# Nanobody variants against a Parcubacteria response regulatory domain

The target was a response regulatory domain-containing protein from the Parcubacteria group.

Target sequence: MAEEIKKKIVIVEDDPFLNRVLLSKLKKFDFDIIQIKDGNKVMDIISKEMPDLILLDLMLPQKSGFEILADLKKDVKLKDIPVLILTNLGQDEEKKRGLSLGALEYLVKTDIKLEEIVEKINNYLKI

Starting nanobody, numbered sequentially: EVQLVESGGGLVQAGGFLRLSCELRGSTFGYNSSAWFRQAPGKEREFVAGMALDTAYSEFVKGRFTISRDNAKSTVYLQMSSLKPEDTAIYFCARRVLIKSGGTYYKPLYWGRGTQVTVSS

A model of the two together, with the target as the first chain:
């Protein structure tokens, strides 16, 4: 029996309510999902897991998502991993900063539906 | 100050219906996520239903309970149907609310005091 290679998604998000919703919805697409709540653990886990895509919240305890994004894009092994920002921070200045640091998309939680997030993930992963 | 006020609990017979309400009072500044938890005597508090970009339910209540929102009233609901004695618990509302203070954003988590649901056989 042939087994398709599962796409691996890392979700960096400390809101347990949103994490449960994201896991429930994304589970239907047979993704290998890793959730990280602690911004200080992101670089180590990403380096080990080498995911196909990262969903990144900017508002995390202790270490901002902007700092994490910058660190990812400085790293020669990790910089090509697509990063989609999913965050509450919706002002133009924050959006420009995220995109200039190398995020592929900047998704504001109040402006987007979960179905649209799934569509973007599928498009970037060519599924 | 931000406060969560639950209501709608009570005594109901098995097979019955209840609607729990969780009203957010005080200033808020945007998007929030909400959930209902329950705690039966001698047990740990457990997730029942959540609402953020979409909804999620525990397997114990899937198909019987519905979480919903009325933004005009700043209220989140838990519609409970086909109630069973094992649903007996104190039900707690939890909401994570985006607040801006002094130019800084943060996402505090608030808990209600809980409302008792008792389902008799």
């Amino acid at each position: 029996m042939a087994e398709e290679i599962k796409k691996k998604i890392v979700i960096v998000e400390d809101d347990p309510f949103l994490n449960r919703v994201l896991l429930s919805k994304l589970k239907k697409f047979d993704f290998d999902i890793i959730q990280i709540k602690d911004g200080n653990k992101v670089m180590d886990i990403i380096s080990k897991e080498m995911p196909d895509l990262i969903l990144l919240d900017l508002m995390l305890p202790q270490k901002s998502g902007f700092e994490i994004l910058a660190d990812l894009k400085k790293d020669v092994k990790l910089k090509d991993i697509p990063v989609l920002i999913l965050t509450n921070l919706g002002q133009d200045e924050e959006k420009k900063r995220g995109l200039s640091l190398g995020a592929l998309e900047y998704l504001v939680k109040t402006d987007i539906k979960l179905e649209e997030i799934v569509e973007k993930i599928n498009n970037y992963l060519k599924i | 100050e931000v406060q969560l006020v639950e209501s709608g609990g009570g005594l109901v017979q098995a097979g019955g219906f209840l609607r729990l309400s969780c009203e957010l009072r005080g200033s808020t500044f945007g998007y929030n996520s909400s959930a209902w938890f329950r705690q039966a005597p001698g047990k740990e508090r457990e997730f029942v239903a959540g609402m953020a970009l979409d909804t999620a339910y525990s397997e114990f209540v899937k198909g019987r309970f519905t979480i919903s929102r009325d933004n005009a009233k700043s209220t989140v609901y838990l519609q409970m149907s086909s109630l069973k004695p094992e649903d007996t618990a104190i039900y707690f509302c939890a909401r994570r609310v985006l607040i801006k203070s002094g130019g800084t954003y943060y996402k505090p988590l608030y808990w209600g005091r809980g409302t008792q649901v008792t389902v008799s056989s």

All structures and binding outcomes were computed, and none was measured experimentally.

## The surface facing target Phe17 and Leu18

Relative to the starting design, which served as the reference, p.Ala35Leu, p.Gly50Arg, p.Leu53Phe and p.Ala56Asp together greatly weakened the predicted association. In the reference, CDR1 Ala35 lay against target Phe17, while CDR2 Leu53 met target Leu18, Leu86 and Lys109. The variant could not be placed reliably, perhaps because four larger side chains crowded the target helix.

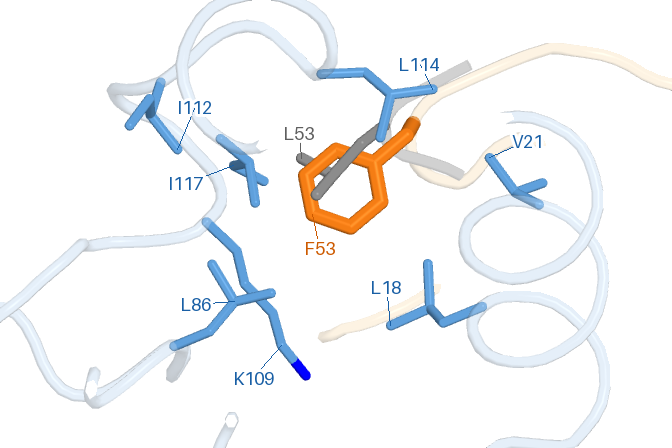
The p.Leu53Phe change, with the old side chain gray, the new one orange and target residues, including Leu18, Leu86 and Lys109, blue. The close-ups each come from a single predicted structure, whose polar contacts are dashed; the description keeps to bonds found in a majority of the models.

The variant with p.Ala35Leu, p.Leu53Lys, p.Tyr105Met and p.Lys107Leu was predicted to bind far less avidly than the reference. CDR3 Lys107 had formed salt bridges with target Glu13, Asp14 and Asp57, which leucine cannot make. That loss plausibly contributed, although the new binding mode was uncertain.

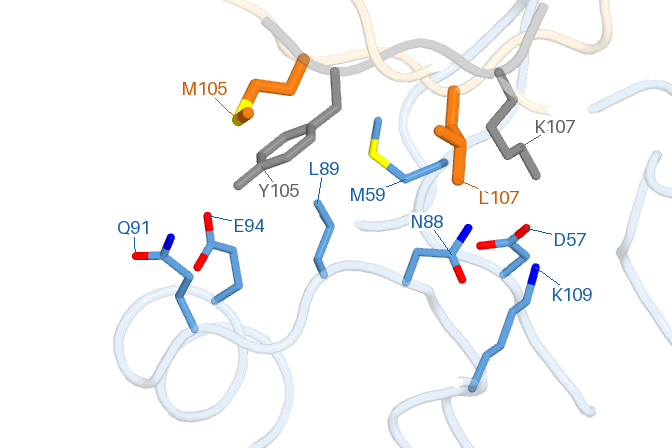
Changes p.Lys107Leu and p.Tyr105Met near target Asp57, Met59 and Leu89.

With p.Ser33Phe, p.Ala35Ile, p.Leu53Thr and p.Tyr105Leu, the modelled association deteriorated sharply. CDR1 Ser33 had hydrogen-bonded to target Asp15 and rested against Phe17. Phenylalanine removed the hydroxyl and added bulk, but no dependable complex emerged to show the consequences.

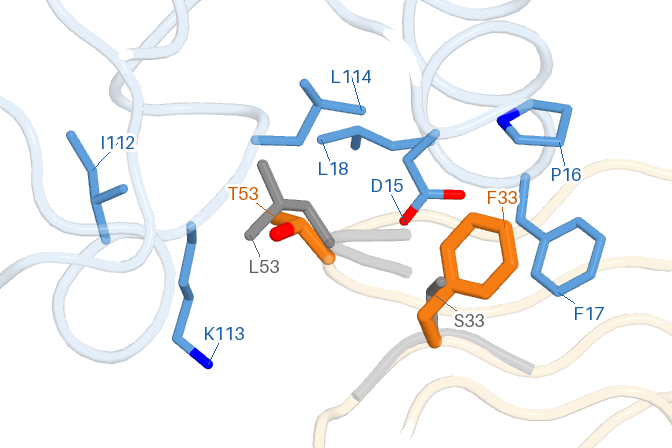
Changes p.Leu53Thr and p.Ser33Phe, overlaid on the reference pose near target Asp15, Phe17 and Leu18.

## The acidic cluster and the neighbouring helix

Swapping in p.Ala35Val, p.Thr55Tyr and p.Lys107Arg left a weaker predicted binder. CDR2 Thr55 had only grazed target Val21, and the new contacts were unresolved. Arginine preserved the charge at binder position 107, so its shape or the added bulk at 35 and 55 may have mattered.

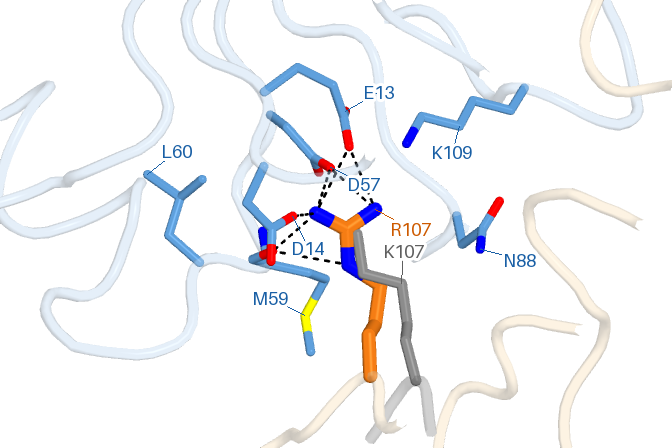
Change p.Lys107Arg beside target Glu13, Asp14 and Asp57.

The combination of p.Ser33Tyr, p.Ser34Glu and p.Tyr57Arg was computed to be strongly affinity-reducing. No reliable arrangement was found. The CDR1 changes removed the serine that bonded to target Asp15 and added a carboxylate near an acidic surface, either of which could be unfavorable.

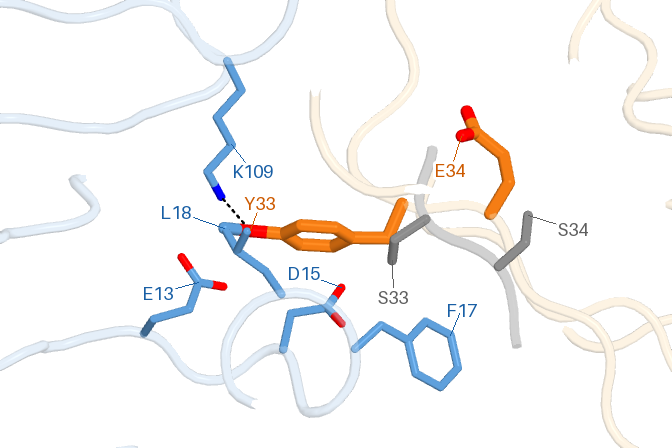
Changes p.Ser33Tyr and p.Ser34Glu near target Glu13, Asp15 and Phe17.

For p.Ala52Ile, p.Asp54Trp and p.Ala56Arg, predicted affinity was much lower than for the reference. The original CDR2 residues had contacted target Leu18, Leu114 and Val21, respectively. Enlarging all three may have prevented a close approach, though the variant's placement remained doubtful.

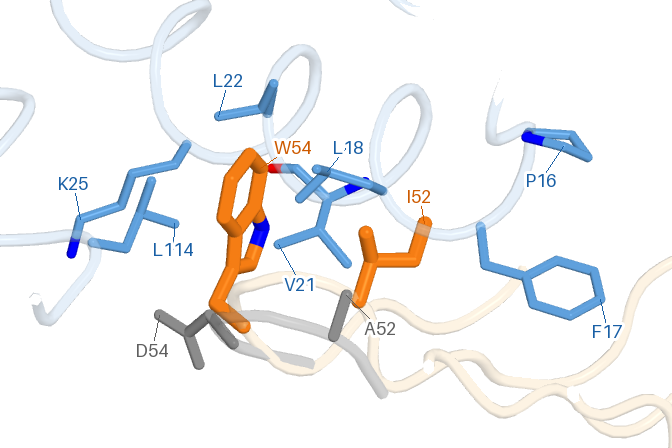
Changes p.Asp54Trp and p.Ala52Ile, overlaid on the reference pose near target Leu18, Val21 and Leu114.

Relative to the reference, p.Tyr31Leu, p.Ala35Ile, p.Leu98Ile and p.Lys107Leu markedly weakened the computed association. CDR1 Tyr31 had leaned on target Lys109 and Thr110. The variant lacked both this ring and the lysine serving the target's acidic cluster, and it yielded no trustworthy complex.

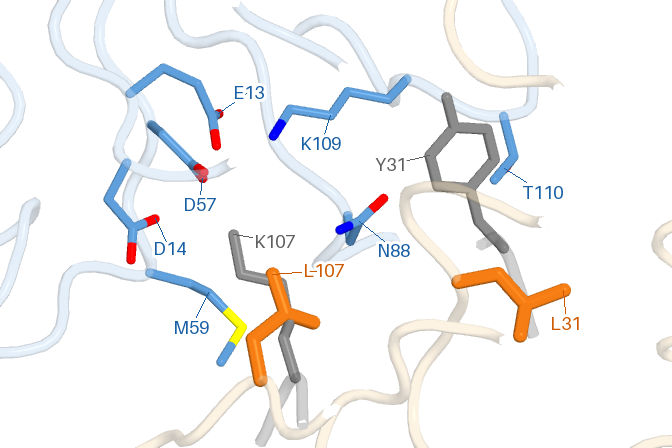
Changes p.Lys107Leu and p.Tyr31Leu with target Glu13, Asp14, Asp57 and Lys109.

The variant carrying p.Ser33Arg, p.Leu53Trp and p.Ala94Thr was expected to bind less avidly than the reference. Binder Ser33 and CDR3 Ala94 had both adjoined target Phe17. The new geometry was uncertain, but limited room around that ring was again a possible cause.

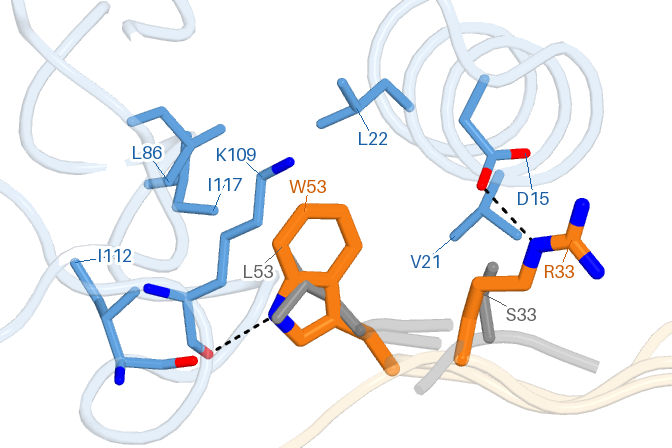
Changes p.Leu53Trp and p.Ser33Arg near target Asp15, Leu86 and Lys109.

## The target loops bearing Asp14, Met59 and Asn88

With p.Ser34Ala, p.Ala56Ile, p.Tyr105Phe and p.Lys107Arg, the predicted association deteriorated. CDR3 Tyr105 had covered target Met59 and Leu89, while binder Lys107 hydrogen-bonded to the Met59 backbone. The variant had no well-defined pose. A second decline with Arg107 suggested a preference for lysine, without isolating it.

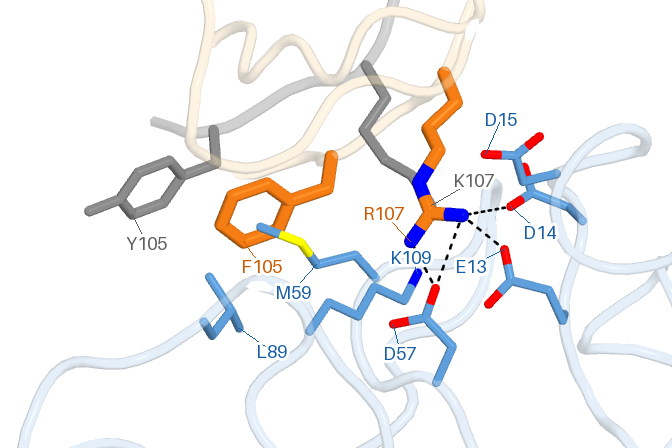
Changes p.Lys107Arg and p.Tyr105Phe near target Asp57, Met59 and Leu89.

Introducing p.Ser33Gly, p.Ser34Leu and p.Leu98His gave a much weaker predicted binder. CDR3 Leu98 had nestled against target Met59 and Asn88. Histidine made that position more polar, and glycine removed the hydroxyl at 33, but their effects on contacts could not be modelled reliably.

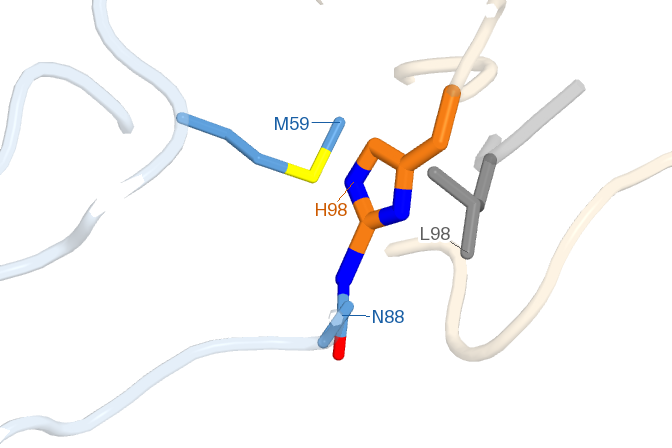
Change p.Leu98His beside target Met59 and Asn88.

The combination of p.Phe29Asp, p.Tyr31Phe and p.Arg96Gln was computed to be strongly affinity-enhancing and became the reference. Binder Phe31 kept the contact with target Lys109, lost Thr110, and gained packing and a backbone hydrogen bond with Asn88. CDR3 Gln96 stayed against target Asp15 but gave up arginine's salt bridge to Asp14. CDR1 position 29 made no persistent contact in either form. Better seating of CDR1 was one possible explanation, although no single change could be credited.

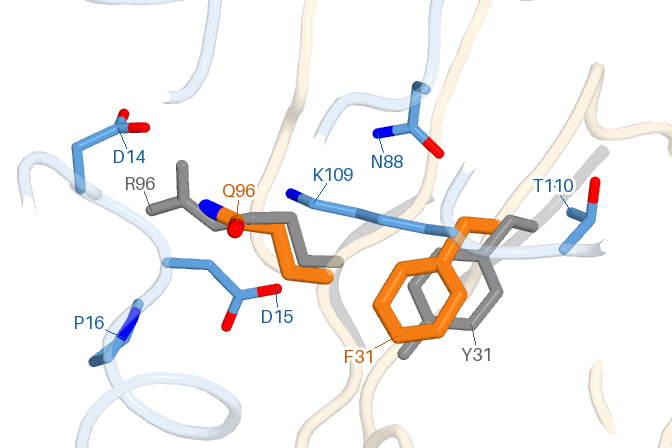
Changes p.Tyr31Phe and p.Arg96Gln with target Asp14, Asp15, Asn88 and Lys109.

## The edges at target Lys25 and Leu89

For p.Asp54Gly, p.Ser58Ala and p.Tyr105Leu, predicted affinity was higher than for the reference, and all three were carried forward. Binder Asp54 had by then formed a salt bridge with target Lys25, whereas Gly54 merely brushed Val21 and Leu114. Binder Leu105 retained target Met59, a suitable nonpolar partner, but lost Leu89. CDR2 position 58 had no lasting contact before or after. The contacts did not explain the gain.

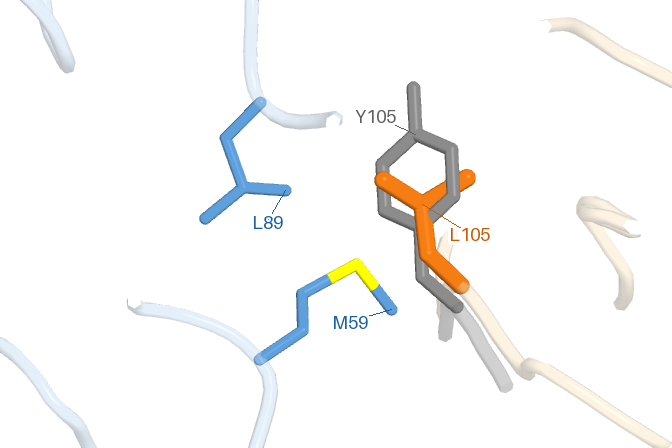
Change p.Tyr105Leu beside target Met59 and Leu89.

Relative to this new reference, p.Phe31Tyr, p.Ser34Leu, p.Gly54Pro and p.Leu105Lys greatly weakened the modelled association. No convincing complex was obtained. Proline may have constrained CDR2 unfavorably, and lysine brought a charge to where binder Leu105 had met target Met59.

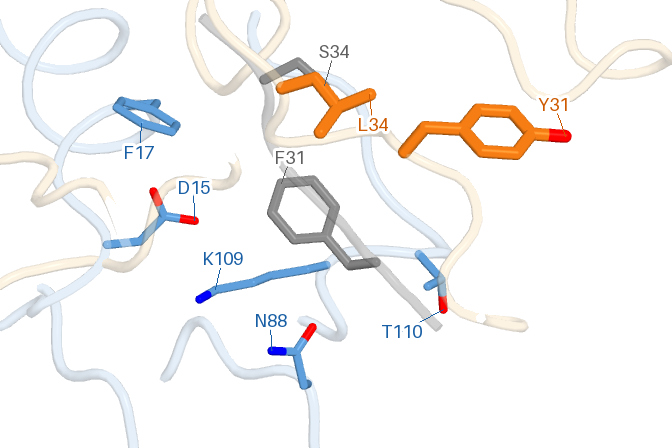
Changes p.Phe31Tyr and p.Ser34Leu, overlaid on the reference pose near target Phe17, Asn88 and Lys109.

The variant with p.Phe31Tyr, p.Gly54Asp, p.Gln96Arg and p.Leu105Tyr was predicted to bind far less avidly than the reference. These reversions gave salt bridges from binder Asp54 to target Lys25 and from binder Arg96 to target Asp14 and Asp15, and restored contact with target Leu89. Binder Tyr31 exchanged packing against target Lys109 for a backbone hydrogen bond to Asn88, and binder Asn32 gained a hydrogen bond to target Asp15.

The added polar contacts thus accompanied a poorer prediction, possibly because they did not repay the cost of stripping water from charged groups. Binder Asp29 and Ala58 remained, so these two alone did not sustain the earlier gains.

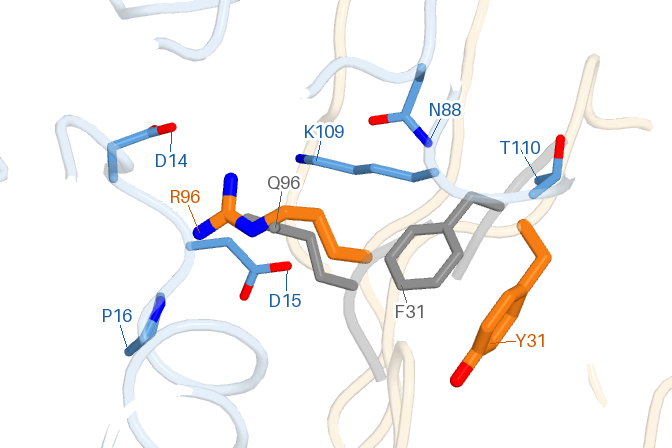
Changes p.Gln96Arg and p.Phe31Tyr with target Asp14, Asp15, Asn88 and Lys109.

## The helix face around target Val21

With p.Met51Gly, p.Thr55Val, p.Tyr106Pro and p.Leu109Asp, the predicted association deteriorated severely. The first three binder positions had made only glancing contacts, but CDR3 Leu109 had pressed against target Phe17. A carboxylate beside that ring or altered loop shapes could account for the loss, though the bound geometry was unresolved.

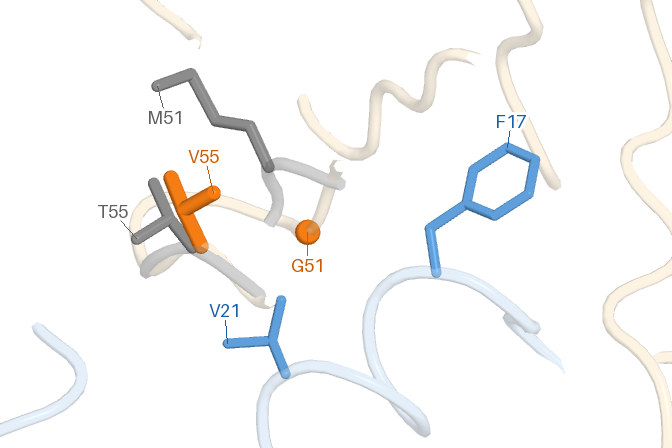
Changes p.Thr55Val and p.Met51Gly, overlaid on the reference pose near target Phe17 and Val21.

Swapping in p.Leu53Gly, p.Gly54Asp, p.Gln96Gly and p.Lys100Ala left a far weaker predicted binder. The new glycines removed side chains that had contacted target Leu18 and Leu114 from position 53, and target Asp15 from position 96. Lost packing was a plausible cause, but the variant could not be positioned with confidence.

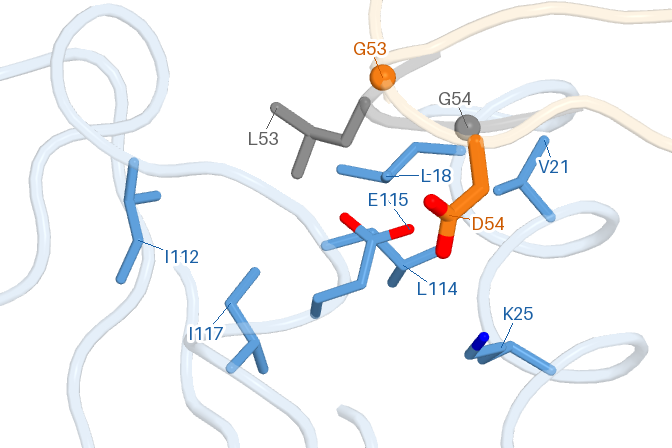
Changes p.Leu53Gly and p.Gly54Asp, overlaid on the reference pose near target Leu18, Lys25 and Leu114.

The combination of p.Ala56Val, p.Gln96Leu, p.Ser101Arg and p.Tyr106Val was computed to be affinity-enhancing and was retained. Binder Val56 reached target Arg20 and Ser24 as well as Val21, while binder Leu96 kept the contact with target Asp15. In CDR3, position 101 still lacked a stable partner and 106 still only skimmed target Met59. Broader packing along the helix may have helped, although Val56 was not tested alone.

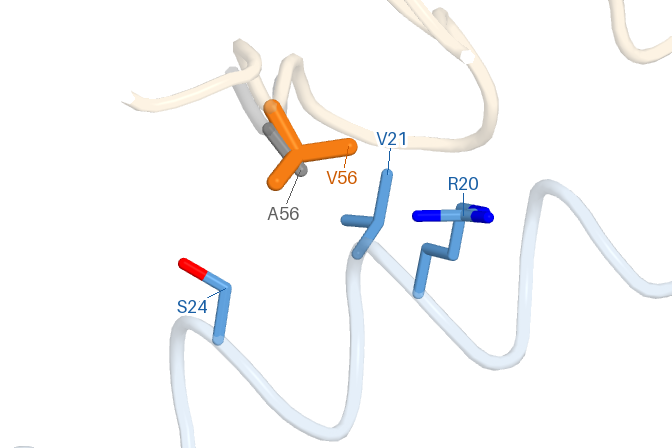
Change p.Ala56Val against target Arg20, Val21 and Ser24.

## The interface as a whole

This last variant was the best overall, with a confidently modelled interface and much stronger predicted binding than the start. It carried p.Phe29Asp, p.Tyr31Phe, p.Asp54Gly, p.Ala56Val, p.Ser58Ala, p.Arg96Leu, p.Ser101Arg, p.Tyr105Leu and p.Tyr106Val.

Final sequence: EVQLVESGGGLVQAGGFLRLSCELRGSTDGFNSSAWFRQAPGKEREFVAGMALGTVYAEFVKGRFTISRDNAKSTVYLQMSSLKPEDTAIYFCARLVLIKRGGTLVKPLYWGRGTQVTVSS

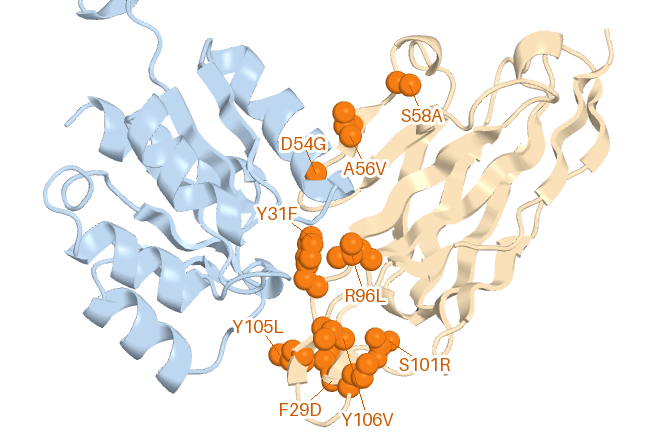
The final complex, with the target pale blue, the binder pale orange and side chains differing from the start as orange spheres.

The predictions favored a close, mostly nonpolar surround for target Phe17, built from binder Ala35, Phe37, Ala94 and Leu109, together with Ser33, which also bonded to target Asp15. Along the same helix, binder Ala52 and Leu53 covered target Leu18, framework Phe47 met target Arg20, and the modestly sized Val56 spanned target Arg20, Val21 and Ser24. Binder Lys107 paired with target Glu13, Asp14 and Asp57, and binder Leu98 and Leu105 lay against target Met59. The better designs also had phenylalanine at 31, glycine at 54 and an uncharged side chain at 96.

Because the changes came in groups, preferences at single positions remained inferences. On that basis, the predictions favored avoiding bulk at binder positions 33 and 35, replacement of Leu53 or Lys107, charge at the nonpolar contacts made by 105 and 109, and charged residues at 54 and 96 added solely for their salt bridges.